# Replacements in a minibinder against protein N-terminal glutamine amidohydrolase

Target, protein N-terminal glutamine amidohydrolase: MEQQALGLGAASASPSYQPAVPDRPGCIYTSCYCEENVWKLCEYIQRQNQYPLEEFYAVFISNDRRMVPLWKQQAGCGEEPVIWDYHVILLHVANGDQNFIYDLDTVLPFPCPFDTYIEEAFKSDSIINPGYRRKVRLVRADVFLKTFASDRSHMKDASGNWLKPPPLYPCIETAEFKMNLDNFISMNPDIGWGSVFSLHDFVQSFGRTDFEHPM

Starting minibinder: MSEIRRFADEKKREVLEEIENSGMSYEEEVDRIVELMEEVEEEFKRISKDPELKEKYAEDFAEIREELERLKHYYILANLLPGADDRPRRR

Predicted structure:
Amino acid sequence: MEQQALGLGAASASPSYQPAVPDRPGCIYTSCYCEENVWKLCEYIQRQNQYPLEEFYAVFISNDRRMVPLWKQQAGCGEEPVIWDYHVILLHVANGDQNFIYDLDTVLPFPCPFDTYIEEAFKSDSIINPGYRRKVRLVRADVFLKTFASDRSHMKDASGNWLKPPPLYPCIETAEFKMNLDNFISMNPDIGWGSVFSLHDFVQSFGRTDFEHPM
Amino acid sequence: MSEIRRFADEKKREVLEEIENSGMSYEEEVDRIVELMEEVEEEFKRISKDPELKEKYAEDFAEIREELERLKHYYILANLLPGADDRPRRR
């Protein structure tokens, strides 16, 4: 019965990846509050203490126009991309031969292998007009938990009405900040926390090199 | 029909006619739709200075906003791929 130790002729080079968070239905989720959803994933990971927080990054996806296409989104129709002003996902830089993406709004697996998520959700910047090309800001999860704050004012219209129902839990704030979301969405590398990457550099930094193909 | 709905419908019609008649690129069309949305939001703000009208039109604001977001999405998709301006326009 115990076959794991027998070193089968094609035994895996590494053990299977263990998810850091519950499956999607078990995660804290509020539609249209992706930054807070990811913040809650980071909080869960910290509380479970199963993995070092330093292995995880909040990934803010945006561009100067705040018009970023992303495919394989639950809100999408058919094979069309969703156009986000920004979107937030979680990256696990795992101890193994590949990294994983957690996107609560994707139809792809949760978690999804990094290279699969790039191919299916981002696709390539070469197939889209330059104004829609994506940049990402990576903020290590421990830094994200210590610095991120939102008073949800961006989700109120000019009349003070909610654009979308807010999370039921209190606003996320720190001793220093009540609202700094724009400093995470901005792709200006001179402001905010973490590091800003082009899509190309993001893929180069975190993709599997053994999956590169000749032209 | 409500005052805000009439305003929004008329502005949308004017912008769509302008797009149809002016020979805009798809990128310019997207920018003009964003501008339309900003104009409509300014009118929401003006009306909302009266708390009774704000409450009266709250559902209209939401519906109009959703319609304009769908319109923006349509125009962005038309501009997304290289060579979009070379394609026949479908309205």
């Amino acid at each position: 019965m115990e076959q794991q130790a027998l070193g089968l002729g094609a035994a895996s080079a590494s053990p299977s990846y263990q998810p850091a968070v519950p499956d999607r239905p078990g995660c804290i989720y509020t539609s249209c509050y992706c930054e807070e959803n990811v913040w809650k994933l980071c909080e869960y990971i910290q509380r479970q203490n199963q993995y070092p927080l330093e292995e995880f990054y909040a990934v803010f996806i945006s561009n100067d126009r705040r018009m970023v296409p992303l495919w394989k989104q639950q809100a999408g129709c058919g094979e069309e991309p969703v156009i986000w002003d920004y979107h937030v996902i979680l990256l696990h830089v795992a101890n193994g031969d590949q990294n994983f993406i957690y996107d609560l709004d994707t139809v792809l697996p949760f978690p999804c292998p990094f290279d699969t998520y790039i191919e299916e959700a981002f696709k390539s910047d070469s197939i889209i007009n330059p104004g829609y090309r994506r940049k990402v800001r990576l903020v290590r999860a421990d830094v994200f938990l210590k610095t991120f704050a939102s008073d949800r004012s961006h989700m109120k219209d000019a009349s003070g009405n909610w654009l979308k129902p807010p999370p039921l839990y209190p606003c996320i704030e720190t001793a220093e900040f009540k609202m700094n979301l724009d400093n995470f969405i901005s792709m200006n590398p001179d402001i905010g926390w973490g590091s800003v990457f082009s899509l190309h550099d993001f893929v180069q930094s975190f993709g599997r090199t053994d999956f590169e193909h000749p032209m | 029909m409500s005052e805000i709905r009439r305003f929004a419908d008329e502005k949308k019609r004017e912008v769509l006619e302008e797009i149809e008649n002016s020979g805009m690129s798809y990128e310019e069309e997207v920018d003009r739709i964003v501008e339309l949305m900003e104009e409509v939001e300014e009118e929401f703000k003006r009306i909302s200075k009266d708390p009774e009208l704000k409450e009266k039109y709250a559902e209209d604001f939401a519906e109009i906003r959703e319609e304009l977001e769908r319109l923006k999405h349509y125009y962005i998709l038309a501009n997304l791929l290289p060579g979009a301006d070379d394609r026949p326009r479908r309205r």

All structures and binding effects here are model predictions, so experiments might show something different.

## K54H+R65H+L80V

In the binder's third helix, Lys54 hydrogen-bonded to target Ser159, Arg65 formed a salt bridge with target Asp157, and Leu80 nestled against target Pro69, Trp71, Ile128 and Tyr132. K54H+R65H+L80V gave a far worse predicted binder than the start.

Neither histidine held a lasting contact, and Val80 lost target Trp71 and Ile128 while picking up Ile83. Shorter reach and lost positive charge may both have mattered.

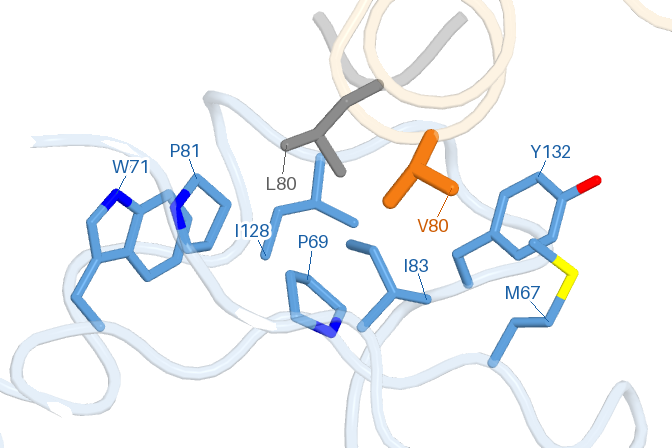
L80V near target Pro69, Trp71, Ile128 and Tyr132, with the old side chain gray, the new one orange and the target's residues blue. Each close-up shows one of several predicted models, with close polar atoms joined by dashes; some don't hold up in repeat predictions, and the text doesn't count them.

## D31Q+I76L

Binder Asp31, in the second helix, paired with target Arg65, while Ile76, in the third, lay against target Met67, Ile83 and Tyr132. Swapped into the starting design, D31Q+I76L severely impaired predicted binding.

Neutral Gln31 lost the salt bridge, Leu76 lost target Tyr132, and the binder shifted position. Either the missing charge or the altered branching could have unsettled it.

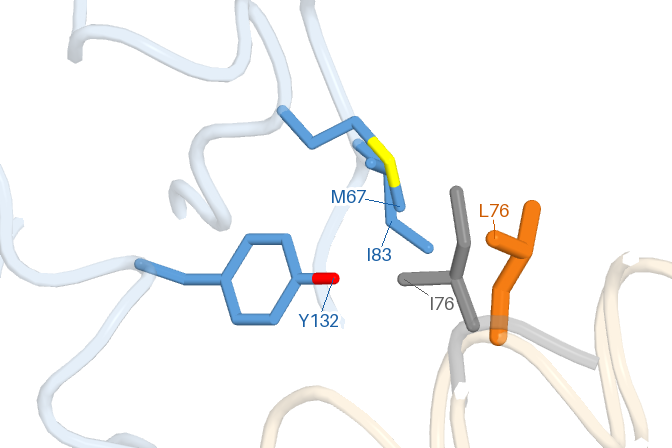
I76L beside target Met67, Ile83 and Tyr132.

## A58K+R65K+L80M

Binder Ala58 only grazed target Asn161, Arg65 engaged target Asp157 and Leu163, and Leu80 occupied the hydrophobic patch around target Trp71. The computed verdict on A58K+R65K+L80M was strongly detrimental.

Neither lysine found a steady partner, suggesting that position 65 needed arginine's reach and shape as well as its charge. Met80 traded target Trp71 and Ile128 for Met67 and Ile83.

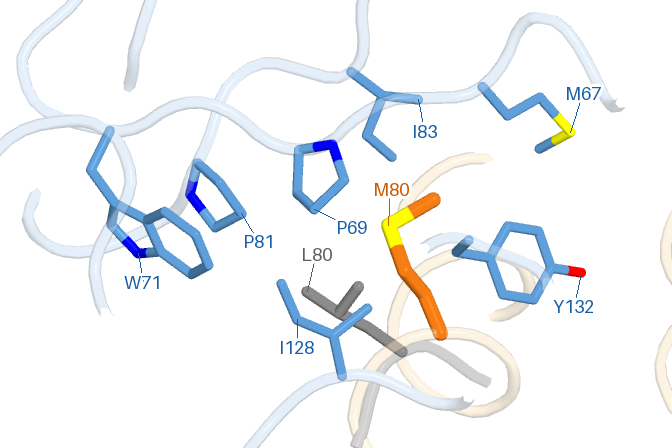
L80M among target Met67, Pro69, Trp71, Ile83 and Ile128.

## R65Y+I76V

This candidate replaced binder Arg65, the partner of target Asp157, and Ile76, which spanned target Met67, Ile83 and Tyr132. R65Y+I76V compromised predicted affinity relative to the start.

Tyr65 could form no salt bridge and merely brushed target Leu163, while the smaller Val76 lost target Met67. Both losses plausibly contributed.

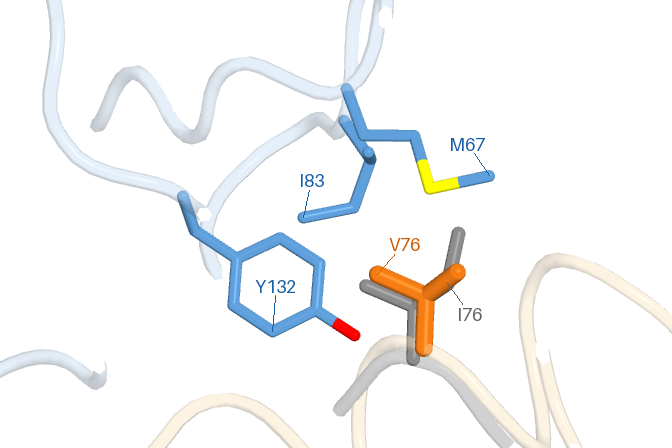
I76V with target Met67, Ile83 and Tyr132.

## D31E+L77I+L80Y

Binder Asp31 paired with target Arg65, Leu77 rested on target Glu80 and Pro81, and Leu80 reached target Pro69 and its hydrophobic neighbors. By prediction, D31E+L77I+L80Y was probably a far worse binder.

Glu31 kept the charge but lost the salt bridge, hinting that side-chain length mattered. Ile77 exchanged target Glu80 for Ile83, and Tyr80 exchanged target Pro69 for Pro81.

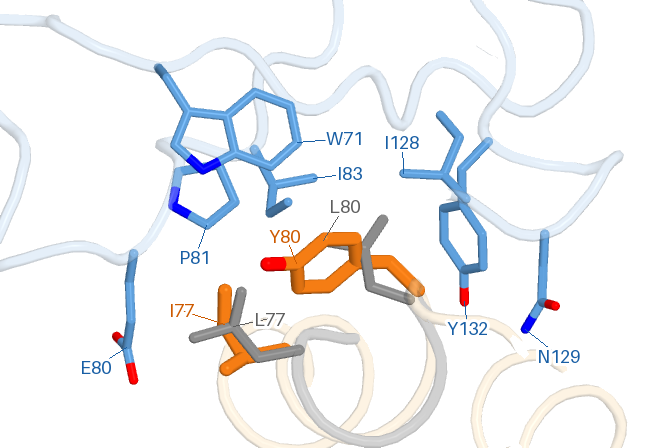
L80Y and L77I near target Trp71, Glu80, Pro81, Ile83 and Tyr132.

## I76V+L77F

Binder Ile76 contacted target Met67, Ile83 and Tyr132, and adjacent Leu77 covered target Glu80 and Pro81. In silico, the affinity of I76V+L77F declined relative to the starting design, still the best so far.

Val76 retained isoleucine's partners this time, but Phe77 only skimmed leucine's. The rigid ring may have fitted poorly, although a cost from the smaller valine could not be excluded.

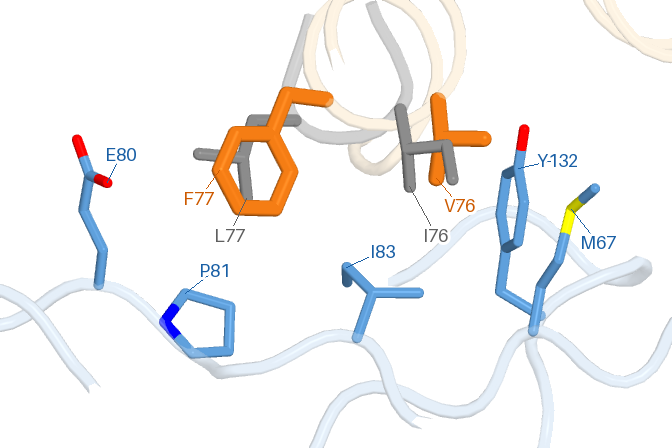
I76V and L77F facing target Met67, Glu80, Pro81, Ile83 and Tyr132.

## P82V

Binder Pro82, in the loop after the third helix, leaned on target Ile127 and Ile128. P82V gave a better predicted binder and became the best design so far.

Val82 kept that packing and added a hydrogen bond between its backbone and that of target Ile127, though binder Leu80 lost target Ile128. Proline has no backbone NH to donate, so supplying one probably explained the gain.

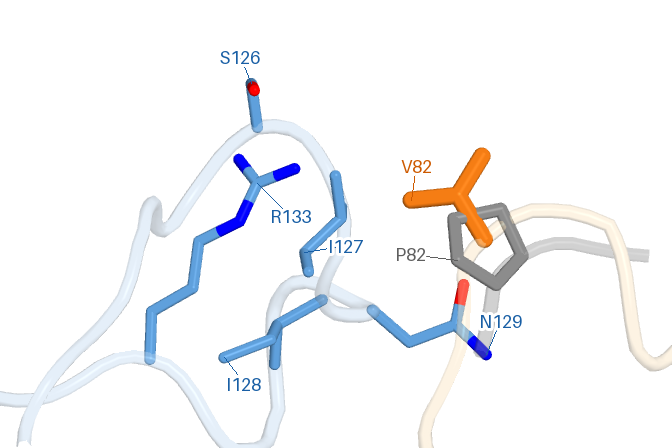
P82V next to target Ser126, Ile127 and Ile128.

## V82T

Binder Val82 touched target Ile127 and Ile128 and bonded to the Ile127 backbone. Introduced into the best design so far, V82T left predicted binding about the same, and valine stayed.

Threonine preserved all these contacts. It shares valine's branched shape and backbone NH, which apparently mattered more than a fully nonpolar side chain.

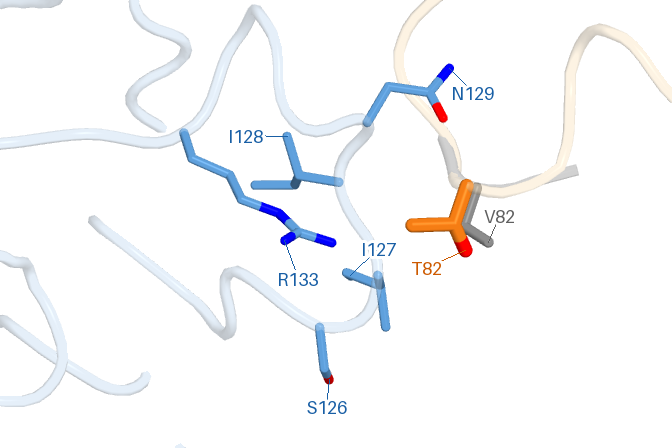
V82T alongside target Ser126, Ile127 and Ile128.

## N79D+L81F

Binder Asn79, late in the third helix, hydrogen-bonded to target Tyr132, and Leu81, in the loop, touched target Ile127. Both backbones bonded to target Asn129. The computed verdict on N79D+L81F was beneficial, and both replacements were carried forward.

Asp79 kept asparagine's contacts and formed a salt bridge with target Arg65, which binder Glu27 relinquished. Phe81 extended to target Trp71 and Ile128, and binder Leu80 regained Ile128. The new charge pairing, the broader hydrophobic cover or both could have helped.

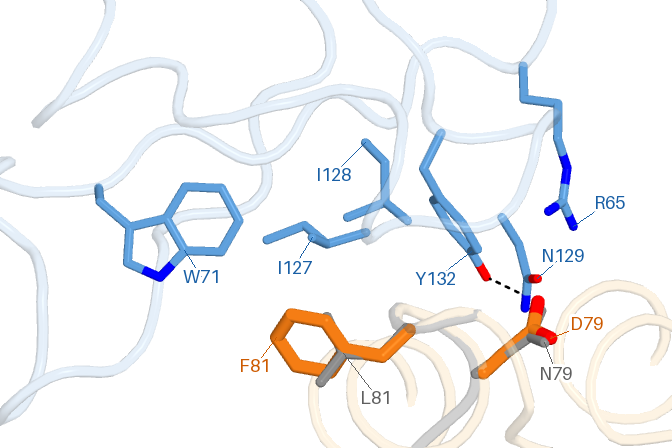
N79D and L81F with target Arg65, Trp71, Ile127, Ile128, Asn129 and Tyr132.

## E27Y+L80F

Binder Glu27, in the second helix, now only brushed target Arg65, while Leu80 sat against target Pro69, Ile128 and Tyr132. E27Y+L80F sharply compromised predicted affinity compared with the best design so far.

Tyr27 lay against target Arg65 but offered no negative charge. Phe80 gained target Trp71 and Pro81 and lost Ile128, while binder Phe81 lost both Trp71 and Ile128. The adjacent rings may have competed for space.

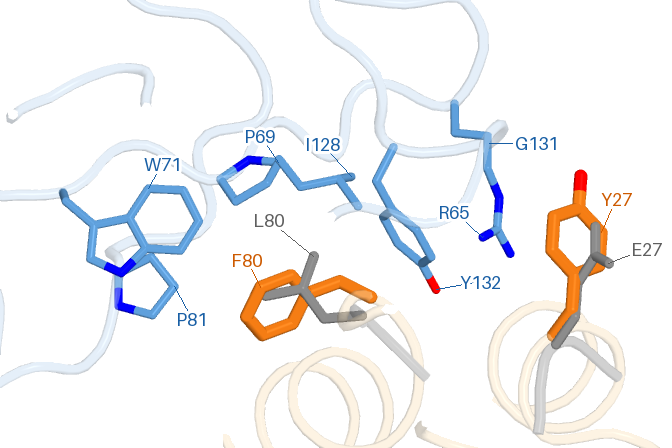
L80F and E27Y near target Arg65, Pro69, Trp71, Pro81 and Tyr132.

## V30F

Binder Val30, in the second helix, rested on target Met67. Predictions marked V30F as probably a far worse binder than the best design so far.

Phe30 still touched target Met67, but binder Asp31 and Asp79 both lost their salt bridges to target Arg65. The bulky ring likely disrupted this neighboring charged cluster.

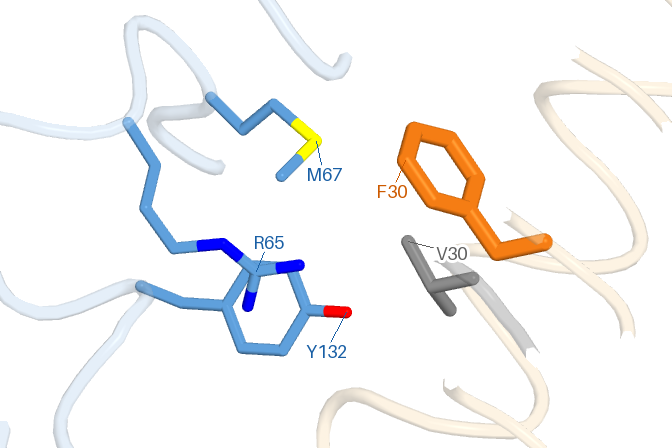
V30F beside target Arg65, Met67 and Tyr132.

## K54R+F61M+L80Y

Binder Lys54 bonded to the backbone of target Ser159, Phe61 grazed that serine, and Leu80 contacted target Pro69, Ile128 and Tyr132. In silico, the affinity of K54R+F61M+L80Y fell far below that of the best design so far.

Arg54 stayed against the serine without the hydrogen bond, and Met61 made no lasting contact. Tyr80 reached target Trp71 while binder Phe81 lost Trp71 and Ile127, again suggesting crowding.

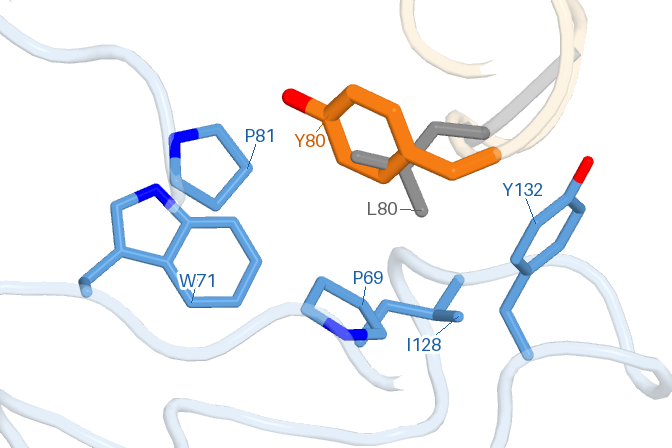
L80Y amid target Pro69, Trp71, Pro81, Ile128 and Tyr132.

## F44V+H73Y+F81Y

Binder Phe44, in the second helix, grazed target Ala158, and His73, in the third, lightly touched target Glu80, Pro81 and Ile83. Binder Phe81 covered target Trp71, Ile127 and Ile128. F44V+H73Y+F81Y gave a better predicted binder and became the best design so far.

Tyr73 hydrogen-bonded to target Glu80 and the Pro81 backbone, and settled against Ile83. Val44 remained peripheral, and Tyr81 kept phenylalanine's contacts. Tyr73 was the most visible change, but it was never tested alone.

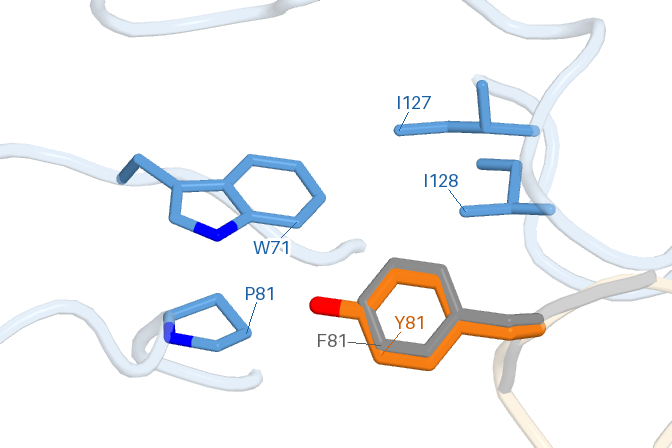
F81Y against target Trp71, Pro81, Ile127 and Ile128.

## K54R+Y73F+L80I

Binder Lys54 hydrogen-bonded to target Ser159, Tyr73 did so to target Glu80 and Pro81, and Leu80 touched target Pro69, Ile128 and Tyr132. Swapped into the best design so far, K54R+Y73F+L80I impaired predicted binding.

Ile80 kept leucine's partners. Arg54 again lost its hydrogen bond, and Phe73, lacking the hydroxyl, retained only target Ile83. The missing polar contacts were a plausible cause.

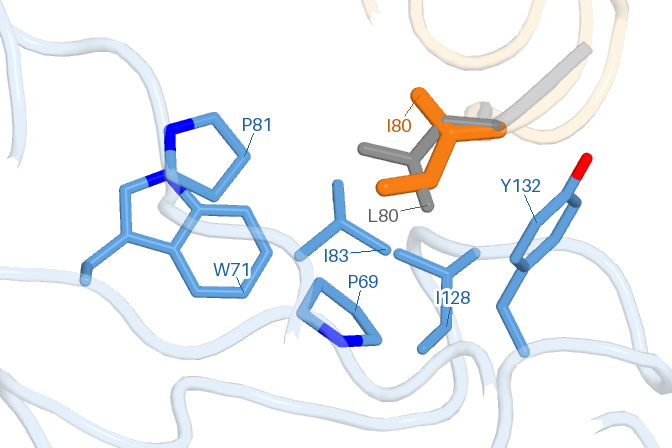
L80I close to target Pro69, Ile128 and Tyr132.

## V30A+D31N+K45Y

In the binder's second helix, Val30 touched target Met67, Asp31 paired with target Arg65, and Lys45 skimmed target Ala158. The computed verdict on V30A+D31N+K45Y was detrimental.

Ala30 lost the methionine, and neutral Asn31 made a hydrogen bond in place of the salt bridge. Tyr45 lay against target Ala158, but binder Ser48, Lys54 and Phe61 stopped packing against target Ser159. The losses apparently outweighed the added contact.

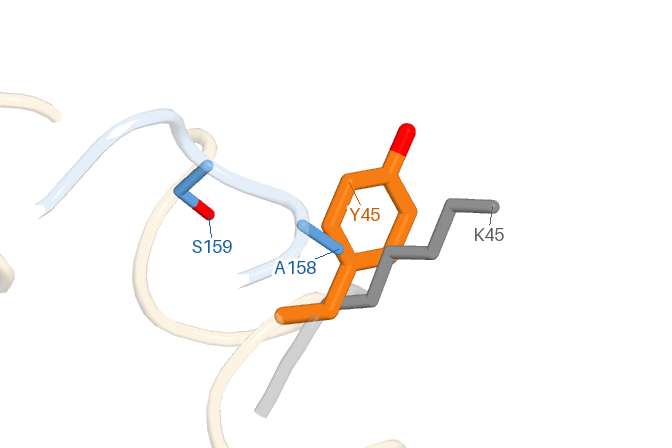
K45Y by target Ala158 and Ser159.

## K45L+R65Q+Y73H

Binder Lys45 grazed target Ala158, Arg65 engaged target Asp157 and Leu163, and Tyr73 bonded to target Glu80 and Pro81. K45L+R65Q+Y73H compromised predicted affinity relative to the best design so far.

Leu45 settled on target Ala158, but Gln65 lost the salt bridge and His73 kept only target Ile83. Extra nonpolar contact seemingly could not replace those polar links.

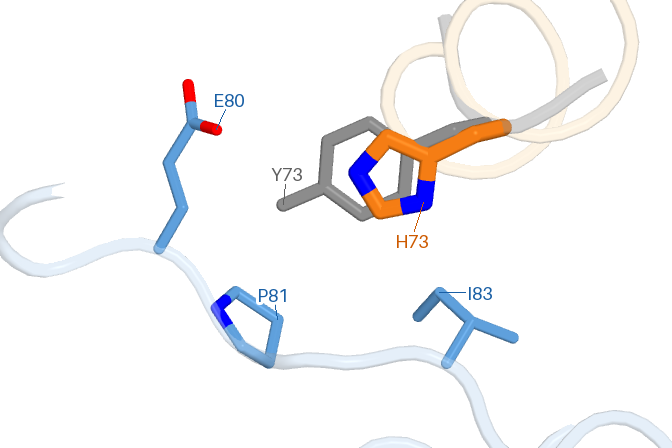
Y73H facing target Glu80, Pro81 and Ile83.

## The final design

The best design overall came from the F44V+H73Y+F81Y candidate and differed from the start by F44V+H73Y+N79D+L81Y+P82V. It was predicted to bind far better than the start, with a confidently modelled interface.

Final sequence: MSEIRRFADEKKREVLEEIENSGMSYEEEVDRIVELMEEVEEEVKRISKDPELKEKYAEDFAEIREELERLKYYYILADLYVGADDRPRRR

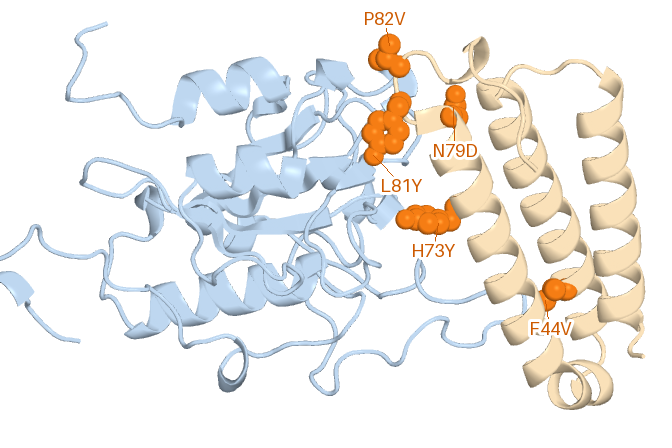
The whole final complex, with the target pale blue, the binder pale orange and the side chains that differ from the start as orange spheres.

## What this target wants from a binder

The predictions favored closely fitted hydrophobic side chains at the core: binder Val30 on target Met67, Ile76 on target Met67, Ile83 and Tyr132, Leu77 on target Pro81, and Leu80 on target Pro69, Ile128 and Tyr132. In the binder's loop, they favored an aromatic residue at 81, covering target Trp71, Ile127 and Ile128, and valine or threonine at 82, with a backbone free to bond to target Ile127. The binder's backbone at 79 to 81 also bonded to target Asn129.

Around this core, the predictions favored specific polar partners: binder Asp31 and Asp79 for target Arg65, binder Arg65 for target Asp157, binder Lys54 for the target's Ser159 backbone, and binder Tyr73 for target Glu80 and the Pro81 backbone.

They disfavored proline at binder position 82, a bulky ring at 30, and candidates that replaced Asp31, Lys54, Arg65, Ile76 or Leu80, even with similar residues. Only positions 30 and 82 were changed in isolation, so the other preferences remained inferences from combined replacements.